A binder for this site on a bacterial thiol reductase thioredoxin has to satisfy two kinds of chemistry at once. Tryptophan and proline rings offer nonpolar surface to bury, but close beside them lie lysines, arginines and backbone groups that are costly to strip of water unless they find new partners.

The target sequence: MFQDFDPHRPEPARESVDAMKGPAVLEFGANWCPICQGAQPLIKAALDKHPEIEHIKVEDGKGKPLGRSYKVKLWPTLIFLKDGQEVARLVRPDNGGAIAKALAEL

The starting binder, a nanobody: QVQLVESGGGLVQAGGSLRLSCAASGITSSNIFMGWYRQAPGKERELVAGIRLSTGKTYYADSVKGRFTISRDNAKNTVYLQMNSLKPEDTAVYYCAAFDVDDQRDAYWGQGTQVTVSS

Predicted starting complex, target first:
């Protein structure tokens, strides 16, 4: 599901993310980020083919602990989770093949 | 310590032009994005135009393509937004912003300059 980052929604606690079951993707970024904006059609196209995979968009930035706990520094960053465990990540993805491959391996 | 100072806002009739300037000081990174964002009452802040200072690569919102031009003067650490064919819907507070392309956790914002386009 393609959604904007919501600066007013509290980010999930790392413990809650670690306890999740099934396949998921965390996407870290911000609405104001031009690199994030440029990547959105690519990310949406890939994830639309996998409605079973939960897509969680998290605004990152100063004072936001979830992105820090994953050591996110660049946006957008996709963290691929299986049962709450990171199995892959893509930083500033620029091709749909890489995203599709990571999604297929969840 | 990065400081951004905007100038050039004001009141202009529809169809007119304005030129915004943003002077930066305290930049320590070699890979800085600078851009102009705007916020109208009741709306979210949106990117209008941006430029990577190191490469000159530009970015424009669809709503301003063909009307607005961003440019840089590296000698003065300044970016400019030339706004032509202004419309009432361009009315907003325009903010200059900068961030390190290699570490996006912090962004720097100016205080904003009002642009009002009357019909």
């Amino acid at each position: 599901m393609f959604q904007d980052f919501d600066p007013h929604r509290p980010e999930p606690a790392r413990e809650s993310v670690d306890a999740m079951k099934g396949p998921a993707v965390l996407e870290f970024g911000a609405n104001w980020c031009p690199i994030c904006q440029g990547a959105q059609p690519l990310i949406k196209a890939a994830l639309d083919k996998h409605p079973e995979i939960e897509h969680i968009k998290v605004e990152d930035g100063k004072g936001k602990p979830l992105g820090r706990s994953y050591k996110v520094k660049l946006w957008p960053t996709l963290i691929f989770l299986k049962d709450g465990q990171e199995v892959a990540r893509l930083v500033r993805p620029d091709n749909g093949g890489a995203i599709a491959k990571a999604l297929a391996e969840l | 310590q990065v400081q951004l100072v905007e100038s050039g806002g004001g009141l202009v009739q529809a169809g007119g032009s304005l030129r915004l300037s943003c002077a930066a000081s305290g930049i320590t990174s070699s890979n800085i994005f600078m851009g102009w964002y705007r916020q109208a009452p009741g709306k979210e802040r949106e990117l209008v135009a941006g430029i990577r200072l190191s490469t000159g690569k530009t970015y424009y919102a669809d709503s301003v393509k063909g009307r607005f031009t961003i440019s840089r003067d590296n000698a003065k650490n300044t970016v400019y937004l030339q706004m032509n064919s202004l419309k009432p819907e361009d009315t907003a507070v325009y903010y200059c912003a900068a961030f390190d392309v290699d570490d996006q956790r912090d962004a720097y914002w100016g205080q904003g300059t009002q642009v009002t386009v009357s019909s």

Residues are numbered sequentially along each chain, without an antibody numbering scheme. Every structure and outcome here is a computed prediction, untested by experiment.

At the start, the binder's F33, L47 and Y59 lie against target P34, while its Y37 and W109 meet target W32. Its CDR3 loop touches both and reaches on to target K62, K73, W75 and R92. Each mutation is made in the binder and compared with the parent sequence, meaning the best design up to that point.

## Mutant 1: F99I

Binding with F99I is predicted to worsen. In the parent sequence, F99 of CDR3 rests against target W32 and P34. Isoleucine keeps the hydrophobicity but gives up the flat aromatic face, which probably suits those rings. The mutant cannot be placed reliably on the target, so its contacts are unknown.

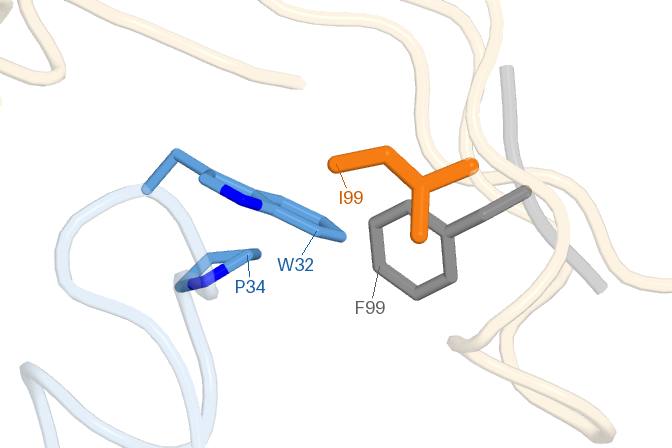
F99I beside target W32 and P34, with the old side chain in gray, the new one in orange and target residues in blue. Dashes in these pictures mark polar contacts in a single prediction; the text counts only contacts that most of the models share.

## Mutant 2: Q104L

The Q104L mutant is expected to bind far less well than the parent sequence. Q104, also in CDR3, lies against target W75 and hydrogen-bonds to the W75 backbone and to R92, while its own backbone pairs with that of K73. Leucine has a forked tip that cannot hydrogen-bond, and no dependable complex emerges to show whether shape or polarity matters more.

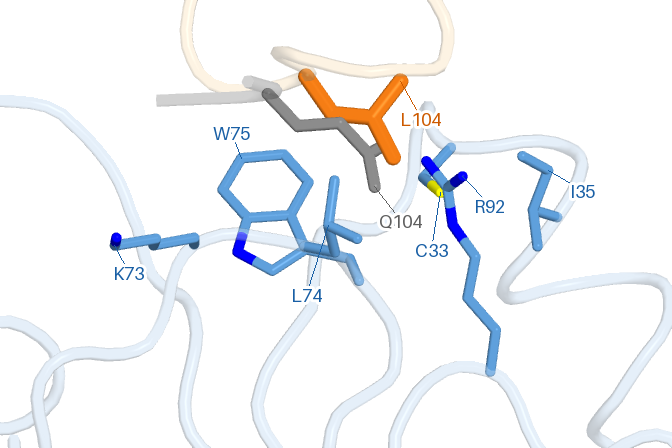
Q104L with target K73, L74, W75 and R92.

## Mutant 3: Q104R

The computed verdict on Q104R is a large loss. Arginine can donate hydrogen bonds, but it is longer than glutamine and would bring positive charge near target K73 and R92. Crowding and repulsion are both plausible, although the binding geometry is too uncertain to confirm either.

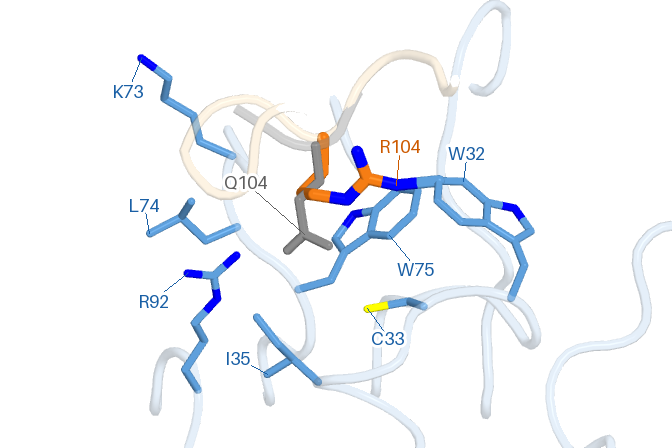
Q104R with target K73, W75 and R92.

## Mutant 4: Q104I

The predicted effect of Q104I on binding is unfavorable. Isoleucine removes the amide and branches right beside the backbone, which might disturb the loop's pairing with target K73. Again the model settles on no clear arrangement.

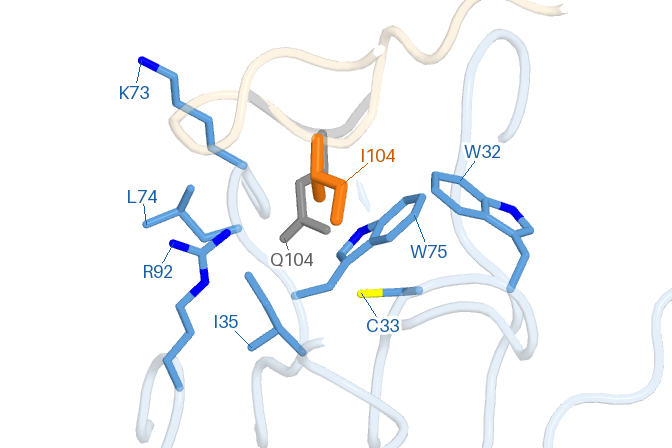
Q104I with target K73, L74, W75 and R92.

## Mutant 5: A107Y

A107Y is expected to strongly favor complex formation. The small alanine in CDR3 touches only target W32. Tyrosine keeps that contact, extends to G61, K62 and W75, and hydrogen-bonds with K62 through the backbone of each partner. It appears to fill unused space while satisfying polar groups along the edge. This mutant becomes the parent sequence.

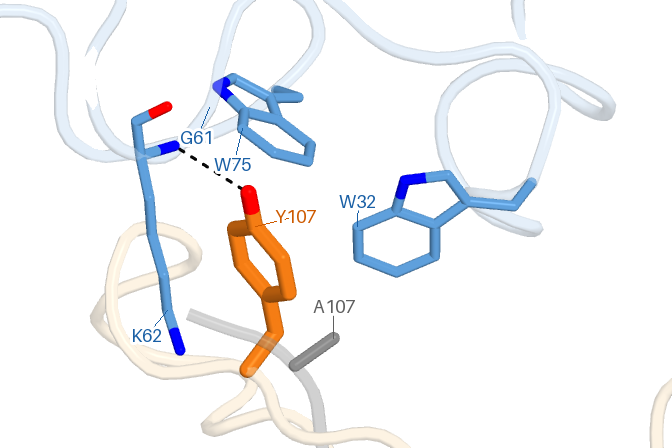
A107Y with target W32, G61, K62 and W75.

## Mutant 6: Y107R

Engineered into the new parent sequence, Y107R greatly loosens predicted binding. Arginine has ample reach, but it replaces the ring lying against target W32 and W75 with a flexible chain and adds positive charge near K62. Either change could be responsible, since the mutant's position on the target is unresolved.

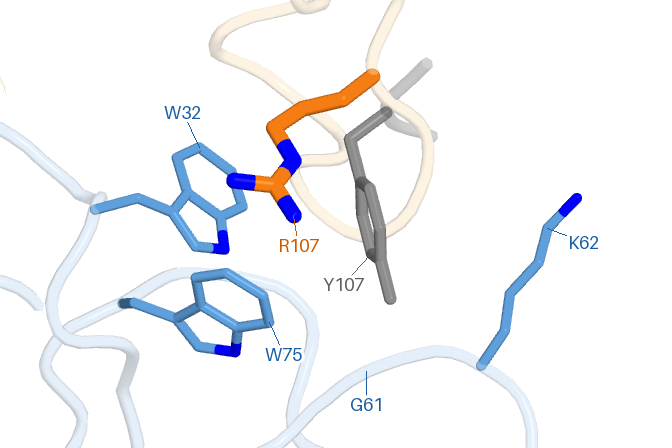
Y107R with target W32, G61, K62 and W75.

## Mutant 7: Q104W

Modelled binding with Q104W worsens sharply. An indole might seem a natural partner for target W75, but it is much bulkier and stiffer than glutamine. No trustworthy structure results, and one reasonable inference is that the space is too narrow for it.

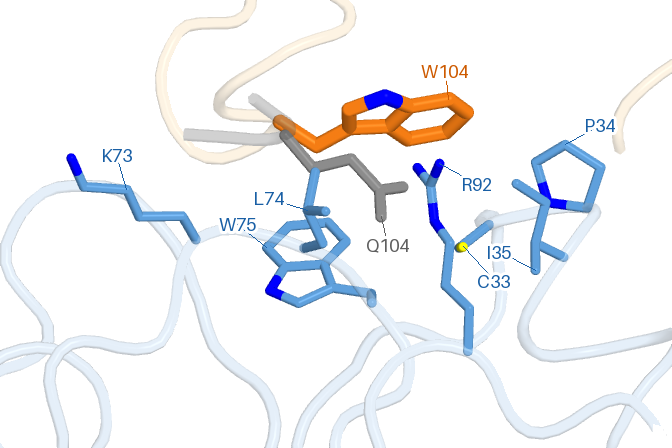
Q104W with target C33, K73, W75 and R92.

## Mutant 8: R105P

The R105P mutant roughly matches the parent sequence in predicted binding. R105 of CDR3 lies against target R68 and K73, close to their like charges. Proline removes that repulsion, keeps both contacts, adds G61 and W75, and forms a backbone hydrogen bond with K62. However, the binder's Y107 loses its contact with G61 and its hydrogen bonds to K62. Gains and losses seem to cancel, and arginine stays.

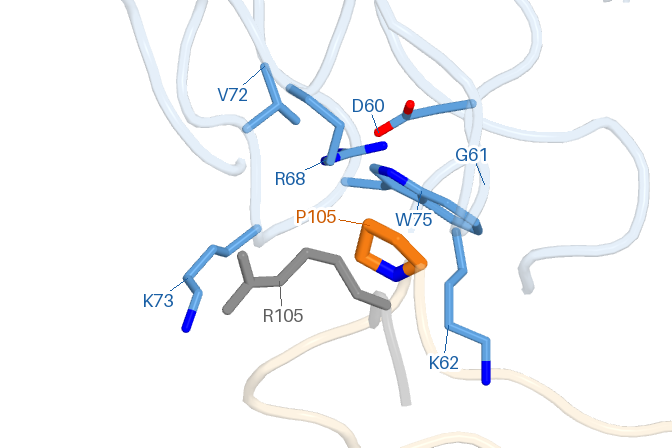
R105P with target G61, K62, R68, K73 and W75.

## Mutant 9: Y107W

For Y107W, the prediction is a large loss of affinity. Tryptophan still meets target W32 and W75, but the contact with G61 and the hydrogen bonds with K62 disappear. The binder's F99 also loses touch with W32. Aromatic character alone is apparently insufficient, and the larger ring may unsettle its neighbors.

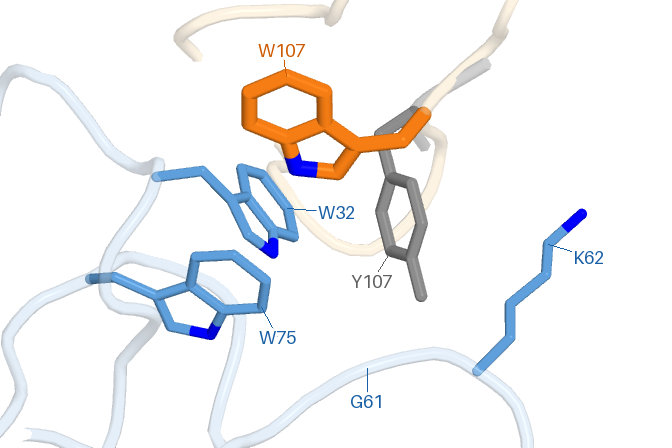
Y107W with target W32, G61, K62 and W75.

## Mutant 10: Q104V

Q104V has a strongly unfavorable effect on computed binding. Valine preserves the backbone pairing with target K73 and touches L74 and W75, but it forfeits glutamine's hydrogen bonds to W75 and R92. So short a side chain probably buries too little surface to make up for them.

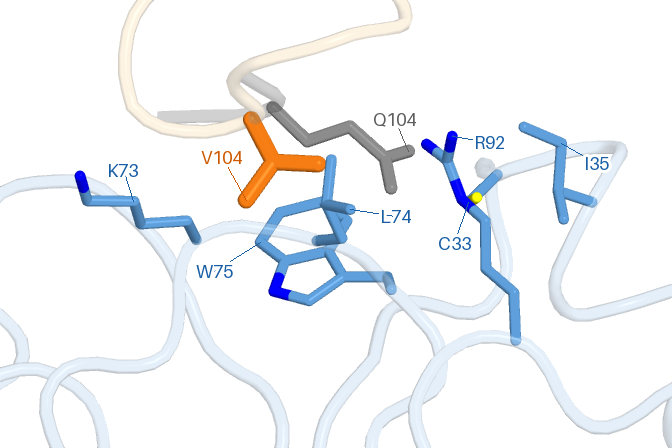
Q104V with target K73, L74, W75 and R92.

## Mutant 11: F99L

F99L is predicted to weigh heavily against complex formation. Leucine retains the contact with target W32 but no longer reaches P34. Phenylalanine spans the two, which suggests that bridging them is its main contribution.

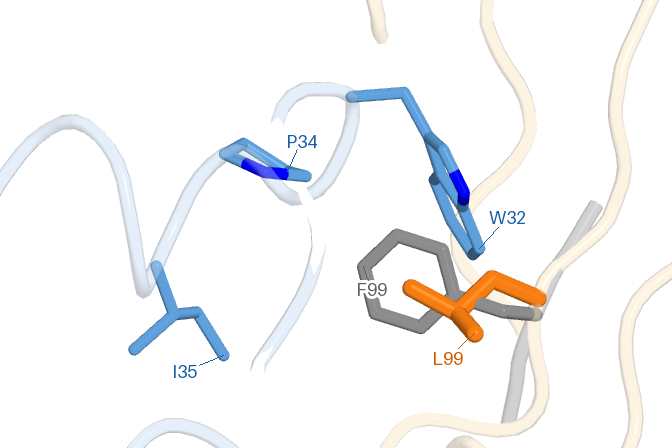
F99L with target W32, P34 and I35.

## Mutant 12: V101Y

Introduced into the parent sequence, V101Y leaves expected binding about the same. V101 of CDR3 hydrogen-bonds to target R92 through its backbone. Tyrosine keeps this bond and adds contact with I35 and R92, yet the extra surface brings no evident benefit, for reasons the contacts do not reveal. Valine is retained.

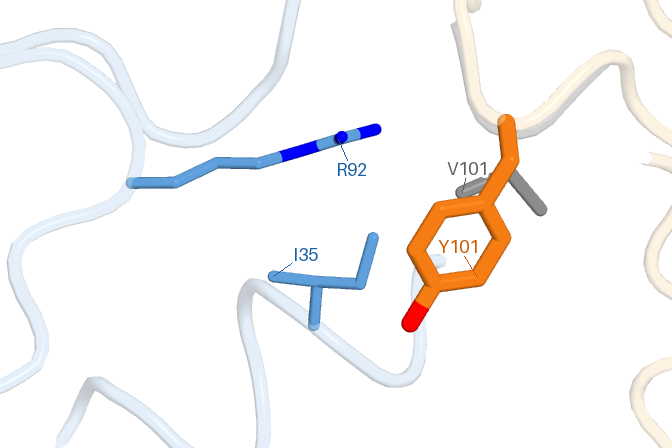
V101Y with target I35 and R92.

## Mutant 13: Y107P

Binding with Y107P is expected to weaken. Proline touches only target W32, giving up G61, K62 and W75, and the binder's Q104 loses its backbone pairing with K73. Proline lacks a backbone NH and restricts the chain, so it may reshape the loop as well as leave space unfilled.

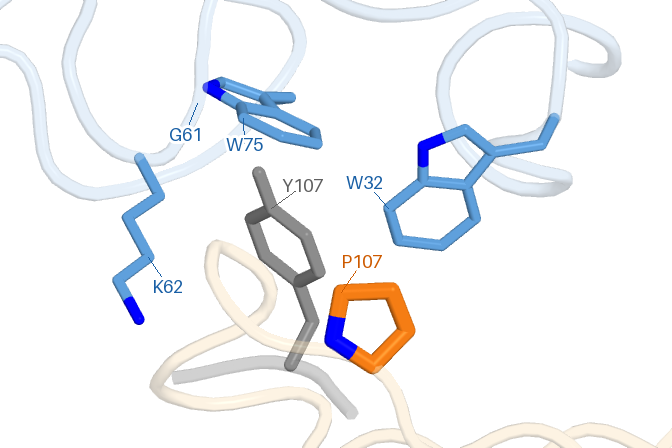
Y107P with target W32, G61, K62 and W75.

## Mutant 14: F99I

Now made alongside Y107, F99I falls far short of the parent sequence in predicted binding. This time the complex can be interpreted: isoleucine, like leucine, touches target W32 and misses P34. The shared loss strengthens the inference that this position needs the reach of the phenyl ring.

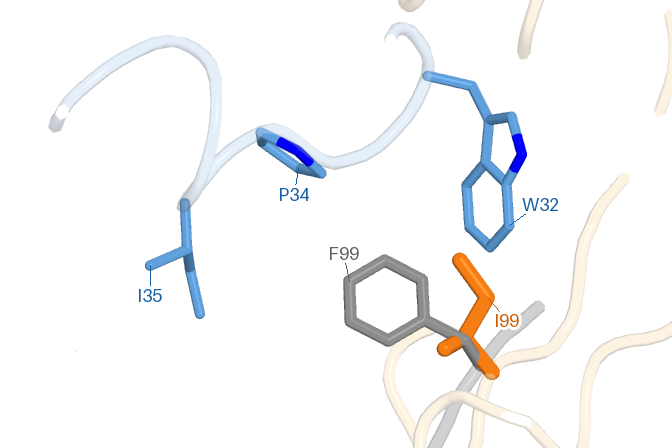
F99I with target W32, P34 and I35.

## Mutant 15: D103S

The modelled outcome of D103S is a large loss. D103 of CDR3 sits against target K73, where its negative charge may complement the lysine, although no salt bridge is evident. Serine is shorter and neutral. With no credible structure for the mutant, the roles of size and charge cannot be separated.

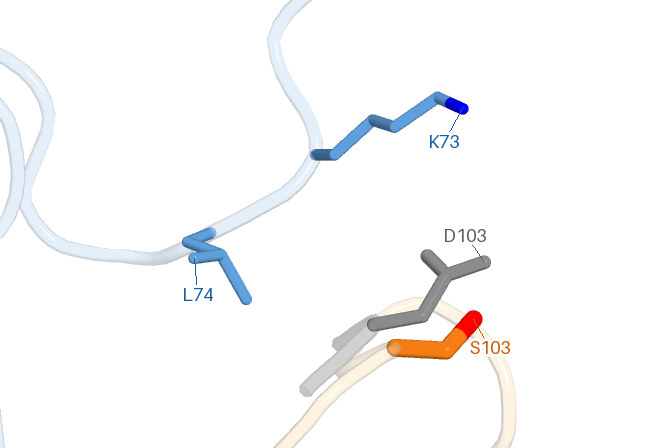
D103S with target K73 and L74.

## Mutant 16: R105D

The computed effect of R105D on binding is strongly unfavorable. Reversing the charge near target R68 and K73 looks attractive, but aspartate loses contact with both and only grazes G61 and K62. The binder's Y107 also loses its contact with W75 and its hydrogen bond to the K62 backbone. Proline's tolerance here suggests that covering this surface matters more than offering an opposite charge.

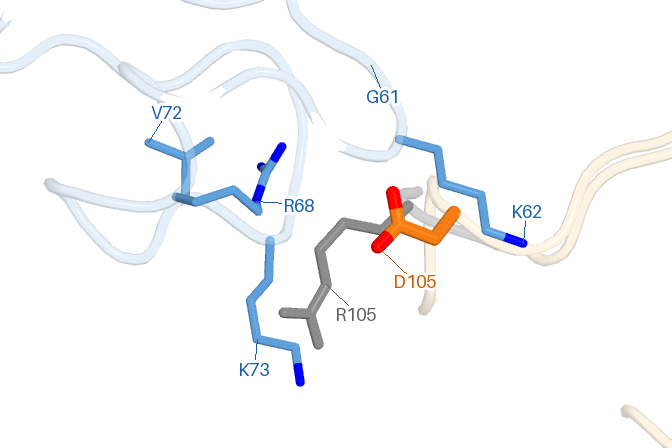
R105D with target G61, K62, R68 and K73.

## Mutant 17: Q104F

Q104F is expected to strongly disfavor complex formation. Phenylalanine cannot reproduce glutamine's hydrogen bonds to target W75 and R92, and its rigid ring may be as hard to accommodate as tryptophan's. That remains an inference, because the predicted complex is unreliable.

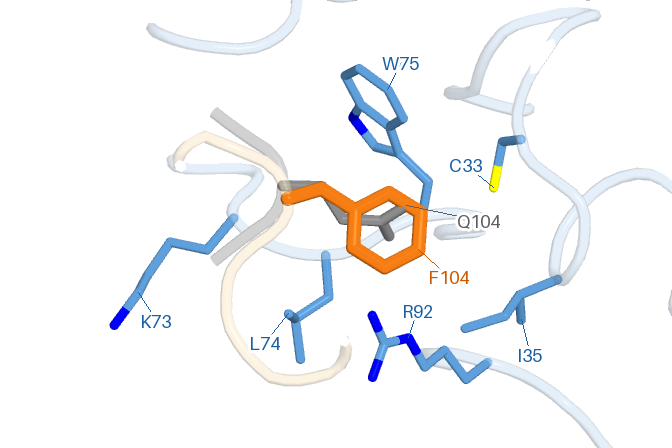
Q104F with target K73, L74, W75 and R92.

## Mutant 18: Q104M

Built into the parent sequence, Q104M tightens predicted binding. Methionine also gives up the hydrogen bonds to target W75 and R92, but it keeps the backbone pairing with K73 and nestles among W32, C33, L74 and W75. Like glutamine, it is slender, flexible and uncharged, which may let it fit where branched, aromatic and charged replacements fare poorly. The amide is evidently dispensable when enough nonpolar contact replaces it. This mutant becomes the parent sequence.

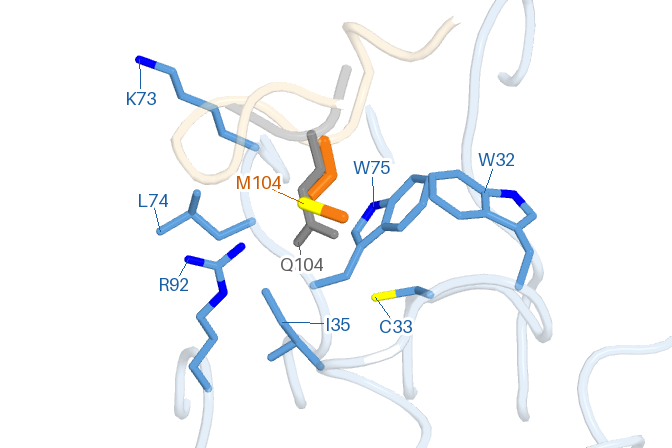
Q104M with target W32, C33, K73, L74 and W75.

## Mutant 19: R105Y

Binding with R105Y is predicted to improve. In the current parent sequence, R105 sits near the like charge of target R68. Tyrosine removes that charge, spreads across D60, G61, R68, V72, K73 and W75, and hydrogen-bonds to D60. Since proline and aspartate also remove the positive charge without a gain, the broad contact and new hydrogen bond probably matter here. The mutation is kept.

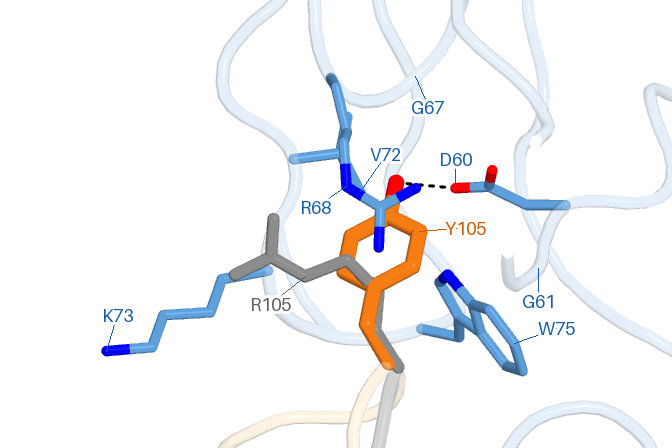
R105Y with target D60, G61, R68, V72, K73 and W75.

## What the target wants

The best design combines A107Y, Q104M and R105Y. It is predicted to bind far better than the starting nanobody, and its interface is modelled with confidence.

The final sequence: QVQLVESGGGLVQAGGSLRLSCAASGITSSNIFMGWYRQAPGKERELVAGIRLSTGKTYYADSVKGRFTISRDNAKNTVYLQMNSLKPEDTAVYYCAAFDVDDMYDYYWGQGTQVTVSS

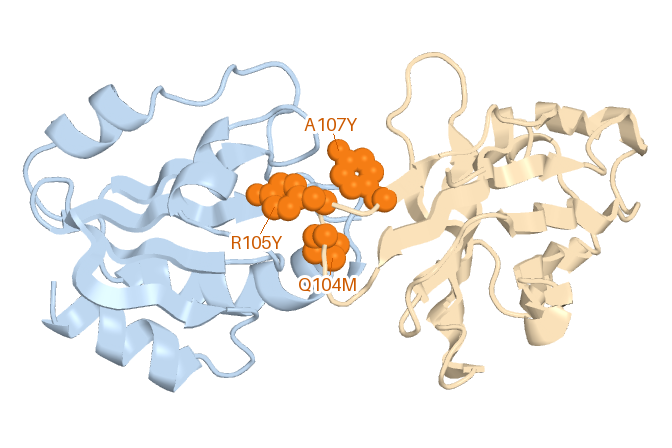
The whole final complex, with the target in pale blue, the binder in pale orange and the side chains that differ from the start as orange spheres.

The predictions favor a binder that covers target W32, P34 and W75 while meeting the backbone at K62 and K73. CDR3 does much of this work, supported by the binder's F33 and L47 on P34 and its Y37 and W109 on W32, none of which is varied here.

Within the loop, the predictions favor phenylalanine at 99 to bridge target W32 and P34, aspartate at 103 beside K73, and slender, nonpolar methionine at 104. They favor tyrosine at both 105 and 107, where a ring covers surface and hydrogen bonds form with target D60 and K62, respectively. Position 101 binds R92 through its backbone and accepts valine or tyrosine.

The substitutions to avoid, on these predictions, are leucine or isoleucine at 99, serine at 103, branched, aromatic or positively charged side chains at 104, aspartate at 105, and arginine, tryptophan or proline at 107. Added contact appears most useful when it leaves the rest of the loop's interactions intact.